# Mutating a nanobody against an Imm33-like domain-containing protein

The target is an Imm33-like domain-containing protein from Pseudomonadota.

Target sequence: MKDLQRTICEKYNSKFYGIDMNLKVGIAIQTLHLKPIHAVRVKPENGTNGWYIHCGEYSDDNDFYKPLCALHLDKYCPEIIKYLALEPEFNVITDREGYEDVWRTE

Starting nanobody, numbered sequentially along the chain: QVQLVESGGGLVQAGGSLRLSCAASGFTSSHIIVAWFRRAPGKEREFVAAITLRRGYPFYTDSVKGRFTISRDHAKNTVSLQMNSLRPEDTAVYYCATREGIFENYYWGQGTRVTVSA

Here is the predicted structure of the unmutated complex.
Amino acid sequence: MKDLQRTICEKYNSKFYGIDMNLKVGIAIQTLHLKPIHAVRVKPENGTNGWYIHCGEYSDDNDFYKPLCALHLDKYCPEIIKYLALEPEFNVITDREGYEDVWRTE
Amino acid sequence: QVQLVESGGGLVQAGGSLRLSCAASGFTSSHIIVAWFRRAPGKEREFVAAITLRRGYPFYTDSVKGRFTISRDHAKNTVSLQMNSLRPEDTAVYYCATREGIFENYYWGQGTRVTVSA
């Protein structure tokens, strides 16, 4: 997995920022059956990796995202794991069929 | 502010085709995706298809794959949904929507009604 994460970081001109698998991501588990998969990394704070993951439509409900230890992502959204070493400010849109759009917000 | 105007809805027999169009007054480089959603009476709004504006990559819900095609015309600044092999269950109001960021709600068009008769 780390080799694929390094390849992704090189492809999109990101430093290999990495991820702590014992820290949390925000994930909207109730949306994971939808398309497409969205992920965005903000600056990590207070026990998080800074990643927020949902599928389909965003909601601003206070409990839309749930905390999930990154160790468990292989059960919930394995398709996103290869992107998780990207630096903060990176955005990902992908699906379960190998398509990807990756960019950095200025 | 972007404005979205859908057109192309109507009544069609099962097995027929329609082409929906979404005209935008101002897709900018900051807009990331244009999507079509639909809402049948008494049901929740559901995703149908989307196209990313950076890569032009299409996404489809499973029930429309192989029947619907989403495309963008840069010259006309429109996004179209070609709907073939229509079924009565495709009956809905179809909405065009766009957004500038992943943490943003969609801006919605007014919708265009599609009715597929048996």

All structures and outcomes described here are computed predictions, plausible but unverified by measurement.

## Variant 1: T52H and Y106T

There is reason to expect that T52H with Y106T weakens binding. The binder's Thr52 has no consistent target contact, while its Tyr106 rests against target Glu57. Threonine may be too short to replace that ring, but the variant cannot be placed reliably, so its contacts are unknown.

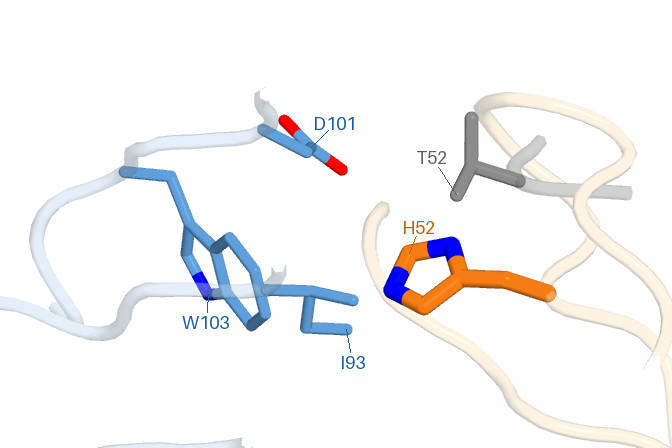
T52H near target Ile93, Asp101 and Trp103, with the old side chain gray, the new one orange and target residues blue. In every panel, a dashed line is a polar contact in that particular model; a bond that most other predictions lack is treated as absent in the text.

## Variant 2: I102K and Y106W

Together, I102K and Y106W are predicted to reduce affinity. Ile102, in the binder's CDR3 loop, lies against target His38, Val40 and Asn91. Lysine might bury a charge there, and tryptophan might fit poorly beside target Glu57, although no dependable complex emerges to support either idea.

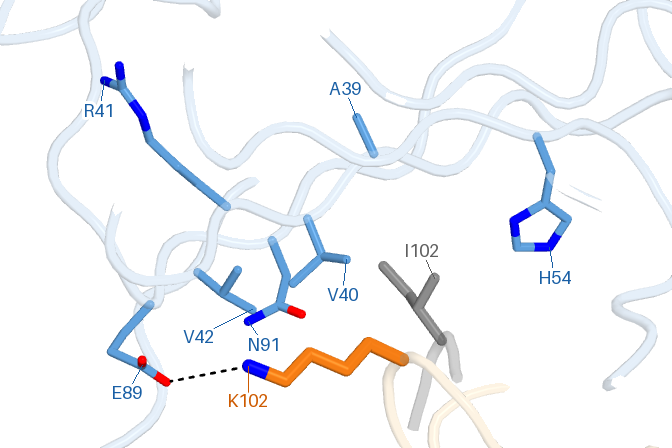
I102K among target Val40, His54, Glu89 and Asn91.

## Variant 3: R54Y and F59N

As far as modelled binding goes, R54Y with F59N is detrimental. Binder Arg54 forms a salt bridge with target Asp101 and leans on target Trp103, while binder Phe59 covers target Pro36. The new arrangement is uncertain, but losing either the charge or the nonpolar ring could be costly.

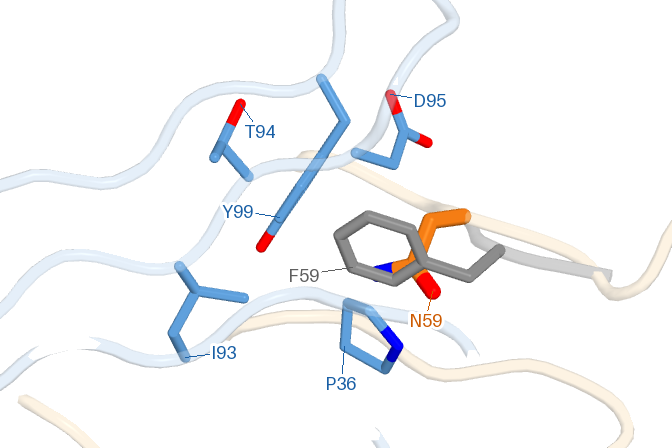
F59N near target Pro36, Ile93, Asp95 and Tyr99.

## Variant 4: R55Y and F103W

It would seem that R55Y with F103W leaves predicted affinity about where it was. Binder Tyr55 meets target Asp101, as arginine does. Binder Phe103 sits among target Val40, Tyr52, Tyr58 and Tyr65; tryptophan occupies the same site, reaching Val42 and hydrogen-bonding to Tyr65. The new contacts bring no clear gain, and the starting design remains the incumbent, or best so far.

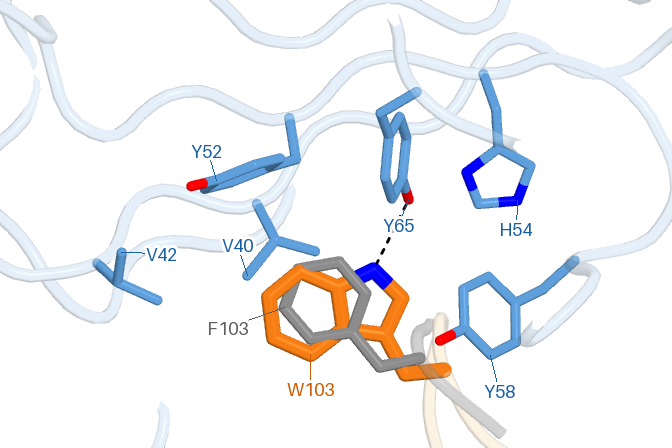
F103W among target Val40, Val42, Tyr52, Tyr58 and Tyr65.

## Variant 5: R55S, Y57N and Y106K

When you put R55S, Y57N and Y106K into the binder, computed affinity falls. The incumbent's Tyr57 hydrogen-bonds to target Asp95 and rests on target Tyr99, while its Arg55 and Tyr106 meet target Asp101 and Glu57, respectively. The variant has no convincing placement, perhaps because these supports all change at once.

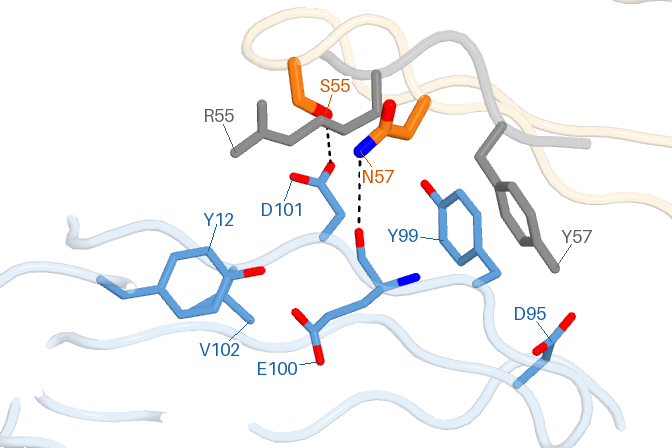
Y57N and R55S near target Asp95, Tyr99 and Asp101.

## Variant 6: F103L and N105L

The F103L/N105L form is predicted to grip the target far more tightly, and it becomes the incumbent. Binder Leu103 gives up target Tyr52 but retains Val40, Tyr58 and Tyr65. Where binder Asn105 only grazes target Tyr58, Ser59 and Asp60, leucine settles against them. A closer nonpolar fit along CDR3 is a reasonable explanation, though neither mutation can be credited alone.

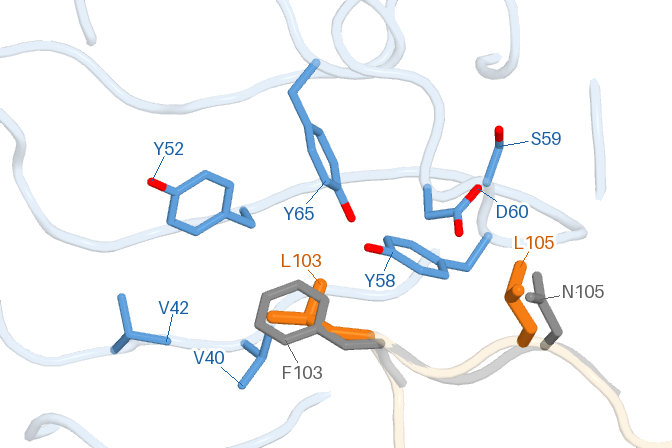
F103L and N105L beside target Val40, Tyr58, Ser59, Asp60 and Tyr65.

## Variant 7: Y57V, F59M and I102M

Y57V, F59M and I102M together are expected to weaken binding. Binder Val57 still meets target Tyr99, and binder Met102 extends to target Ile93 and Trp103. However, binder Met59 lacks phenylalanine's contacts with target Ile93 and Asp95, and binder Arg99 loses its packing against target His38. These losses may outweigh the added reach.

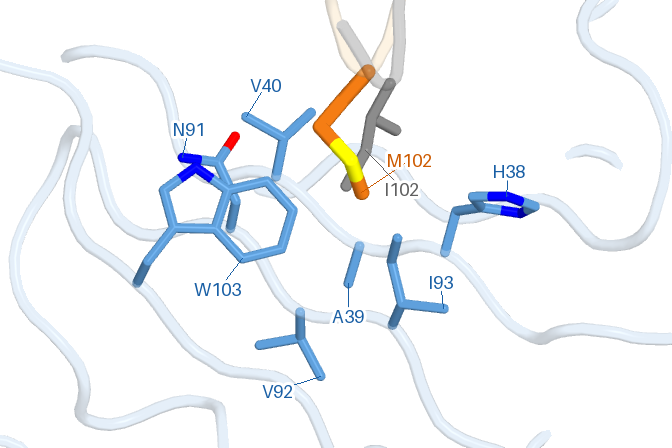
I102M among target His38, Val40, Asn91, Ile93 and Trp103.

## Variant 8: R99N, E104G and L105P

In the modelled complex, R99N/E104G/L105P is roughly affinity-neutral, so the incumbent stays. Binder Asn99 loses arginine's hydrogen bond to target His38, and binder Gly104 and Pro105 only brush target Tyr58. New contacts may compensate: binder Ile33 meets target His38, binder Ile102 reaches target Trp103, and binder Leu103 makes a backbone hydrogen bond to target Tyr58.

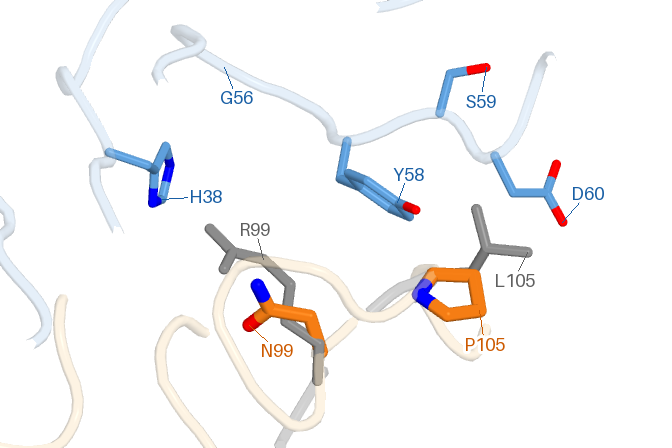
L105P and R99N near target His38, Tyr58, Ser59 and Asp60.

## Variant 9: Y57W and L103Y

For predicted binding, Y57W with L103Y is highly detrimental. Both mutations enlarge interface residues: binder Tyr57 lies against target Tyr99, and binder Leu103 against target Val40, Tyr58 and Tyr65. Crowding is possible, but the new geometry is unresolved, and variant 4 shows that binder position 103 can accommodate a large ring.

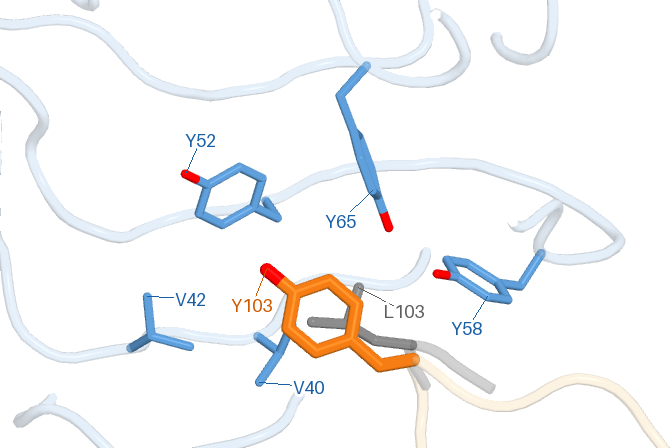
L103Y among target Val40, Tyr52, Tyr58 and Tyr65.

## Variant 10: R54H, R55Y and I102R

R54H, R55Y and I102R appear to leave computed affinity much lower. No trustworthy complex results. Likely liabilities are the loss of binder Arg54's salt bridge to target Asp101 and the charge introduced beside target Val40, echoing variants 3 and 2.

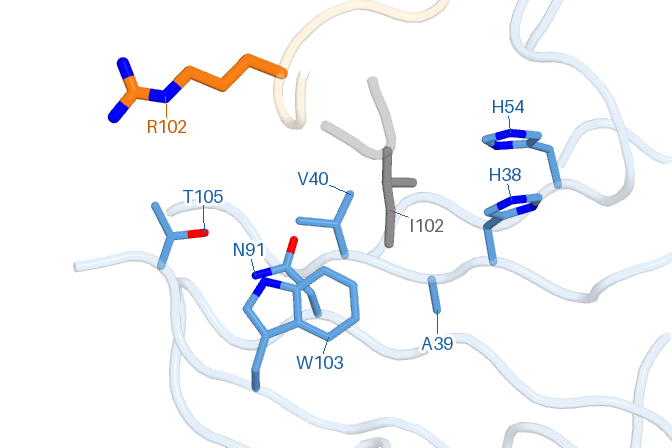
I102R, overlaid on the earlier design's pose, near target His38, Val40, Asn91 and Trp103.

## Variant 11: R54M, R55M and L103W

With R54M, R55M and L103W in the binder, predicted affinity falls sharply. The methionines offer long side chains but no positive charge for target Asp101, while tryptophan replaces the compact leucine beside target Val40. Either could hurt, and the binder's placement is too uncertain to distinguish them.

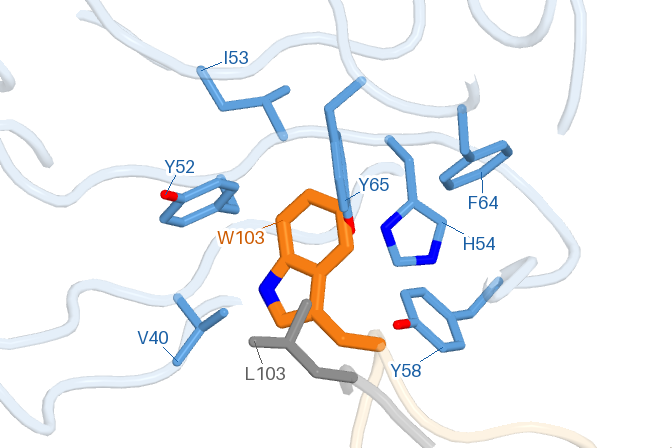
L103W, overlaid on the earlier design's pose, among target Val40, Tyr52, Tyr58 and Tyr65.

## Variant 12: Y57V, F59K and R99H

The Y57V/F59K/R99H form is expected to hold the target far less tightly. It removes the binder rings covering target Pro36, Ile93, Asp95 and Tyr99, along with the arginine that hydrogen-bonds to target His38. Lysine seems a poor cover for that partly nonpolar surface, though the new contacts cannot be assigned.

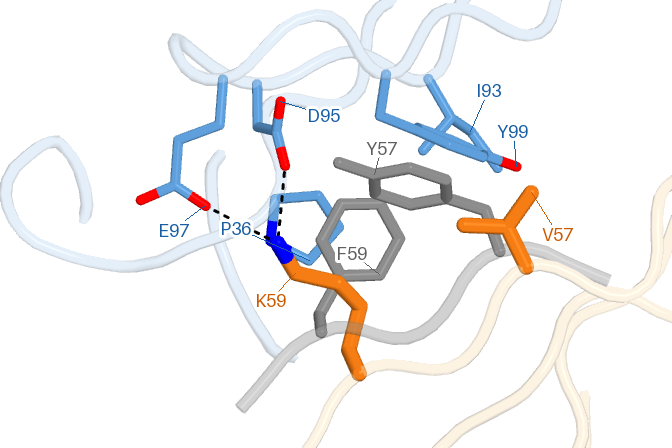
F59K and Y57V near target Pro36, Ile93, Asp95 and Tyr99.

## Variant 13: R54K, R55W and E104F

There is reason to expect weaker binding from R54K, R55W and E104F. Binder Trp55 keeps contact with target Tyr99 and Asp101, and binder Phe104 finds target Thr105. But binder Lys54 scarcely reaches Asp101 and leaves target Trp103. The binder shifts, its His31 taking up those partners while its Arg45 loses a salt bridge to target Glu57. Positive charge alone may therefore be insufficient at position 54.

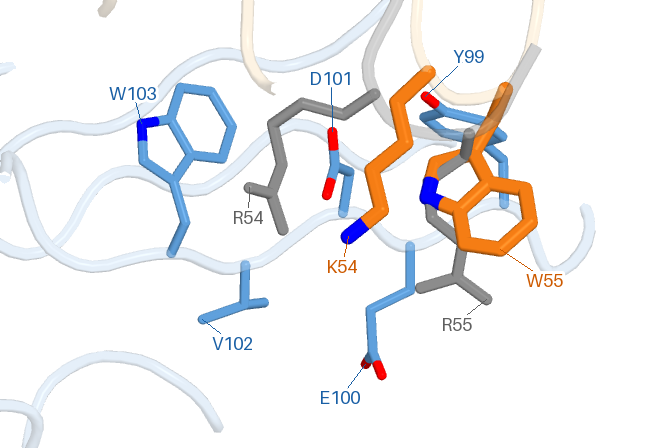
R55W and R54K beside target Tyr99, Asp101 and Trp103.

## Variant 14: I33L, R55N and E104G

I33L/R55N/E104G is predicted to be a strongly affinity-enhancing change, and all three mutations carry forward in the new incumbent. Where binder Arg55 simply lies against target Tyr99 and Asp101, asparagine hydrogen-bonds to both, its amide able to donate and accept. Binder Leu33 and Gly104 only skim target Glu57 and Tyr58, respectively.

Neighbouring contacts also change: binder Tyr57 gains target Pro36 and Asp95, and binder Phe47 meets Glu57, while the binder's Arg45 loses its salt bridge and its Thr52 and Phe59 release target Tyr99. The new hydrogen bonds plausibly help, but their contribution is not isolated.

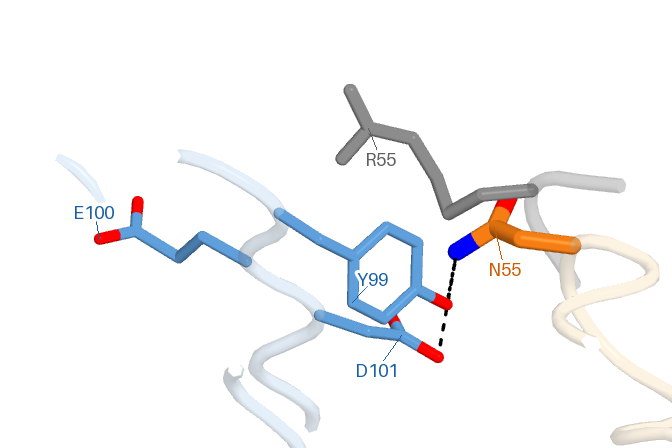
R55N beside target Tyr99, Glu100 and Asp101.

## Variant 15: I102L and L105D

As far as computed binding goes, I102L with L105D is detrimental. Binder Leu102 keeps target His38 and Val40 but trades Asn91 for Ala39. Binder Asp105 replaces leucine's contact with target Asp60 by a close approach of negative charges, making repulsion a likely contributor.

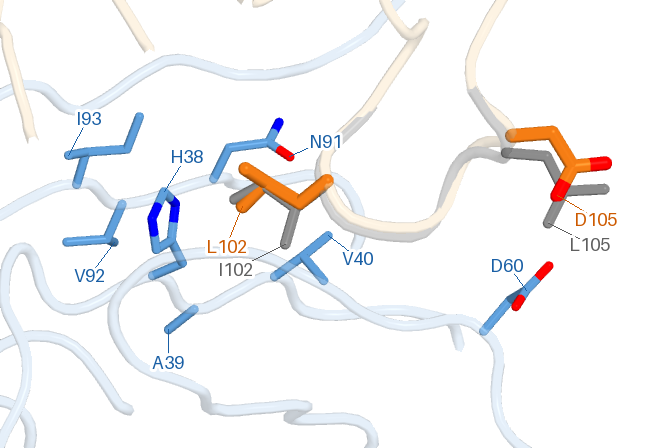
I102L and L105D near target His38, Ala39, Val40, Asp60 and Asn91.

## Variant 16: L33Y and G104R

It would seem that L33Y with G104R leaves predicted affinity lower. Binder Tyr33 and Arg99 gain hydrogen bonds to target His38, while binder Arg104 hardly engages target Tyr58. Meanwhile, binder Phe47, Asn55 and Tyr57 lose their packing against target Glu57, Tyr99 and Pro36, respectively. The gains may come at the expense of the wider fit.

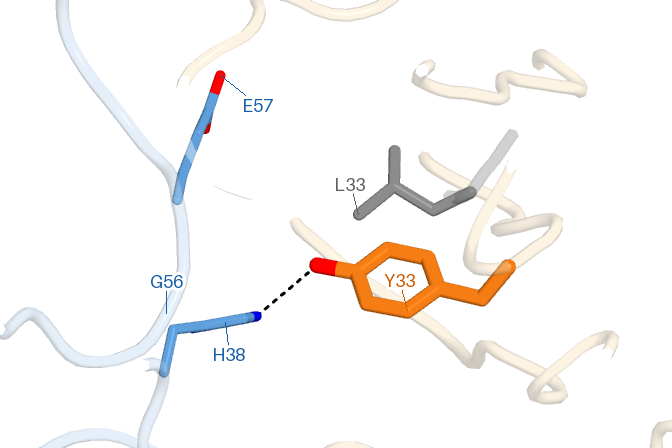
L33Y near target His38, Gly56 and Glu57.

## Variant 17: N55D and L105P

When N55D and L105P enter the binder, modelled affinity drops steeply. Binder Asp55 retains the hydrogen bond to target Tyr99 but loses that to Asp101, which now faces a like charge. Binder Pro105 relinquishes target Asp60. Because proline is tolerated in variant 8, suspicion falls mainly on the aspartate, although the backgrounds differ.

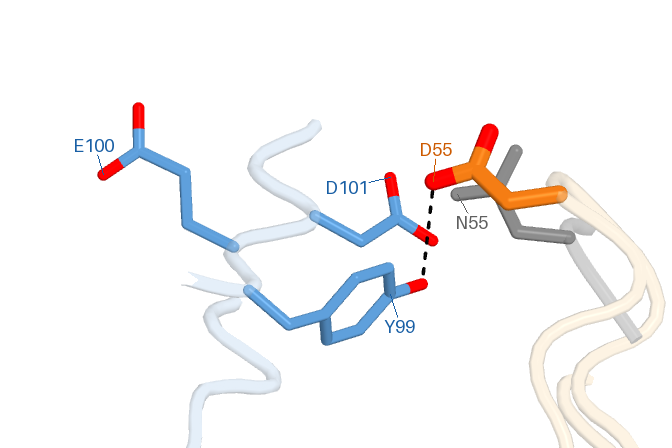
N55D beside target Tyr99, Glu100 and Asp101.

## Variant 18: I32D, R54S and F59S

The I32D/R54S/F59S form is predicted to grip far less tightly. Binder Ile32 has only a glancing contact with target Trp103, but the serines remove the arginine paired with target Asp101 and the ring covering target Pro36 and Gly56. Those losses may explain why no credible binding arrangement emerges.

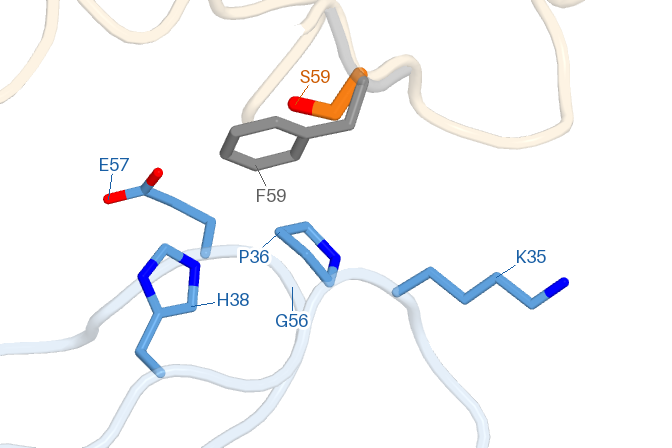
F59S, overlaid on the earlier design's pose, near target Pro36, His38 and Gly56.

## The final design and what the target favors

The best design is variant 14, carrying I33L, R55N, F103L, E104G and N105L. It is predicted to bind far better than the start, with moderate confidence in its modelled interface.

Final sequence: QVQLVESGGGLVQAGGSLRLSCAASGFTSSHILVAWFRRAPGKEREFVAAITLRNGYPFYTDSVKGRFTISRDHAKNTVSLQMNSLRPEDTAVYYCATREGILGLYYWGQGTRVTVSA

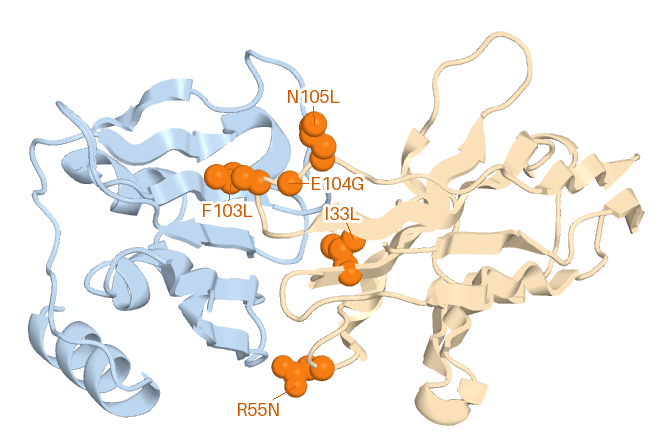
The final complex, with the target pale blue, the binder pale orange and side chains that differ from the start as orange spheres.

Every variant combines mutations, so preferences at single positions are inferences. In the binder's CDR2, the predictions favor Arg54 against target Asp101 and Trp103, a neutral hydrogen-bonding Asn55 beside target Tyr99 and Asp101, and the rings of Tyr57 and Phe59 around target Pro36.

In CDR3, they favor aliphatic side chains: Ile102 against target His38, Val40 and Asn91, Leu103 against target Val40 and Tyr65, and Leu105 beside target Asp60. Binder Tyr106 hydrogen-bonds to target Glu57, and binder Arg99 forms a salt bridge with it, though variant 8 suggests that this arginine can be replaceable. Binder Leu33 and Gly104 accompany a large gain while making little direct contact.

The predictions discourage acidic residues at binder positions 55 and 105, which face target aspartates, and positive charge at position 102. They also favor leaving the binder's Arg54, Tyr57, Phe59, Ile102 and Tyr106 in place, since every variant that replaces one fares worse.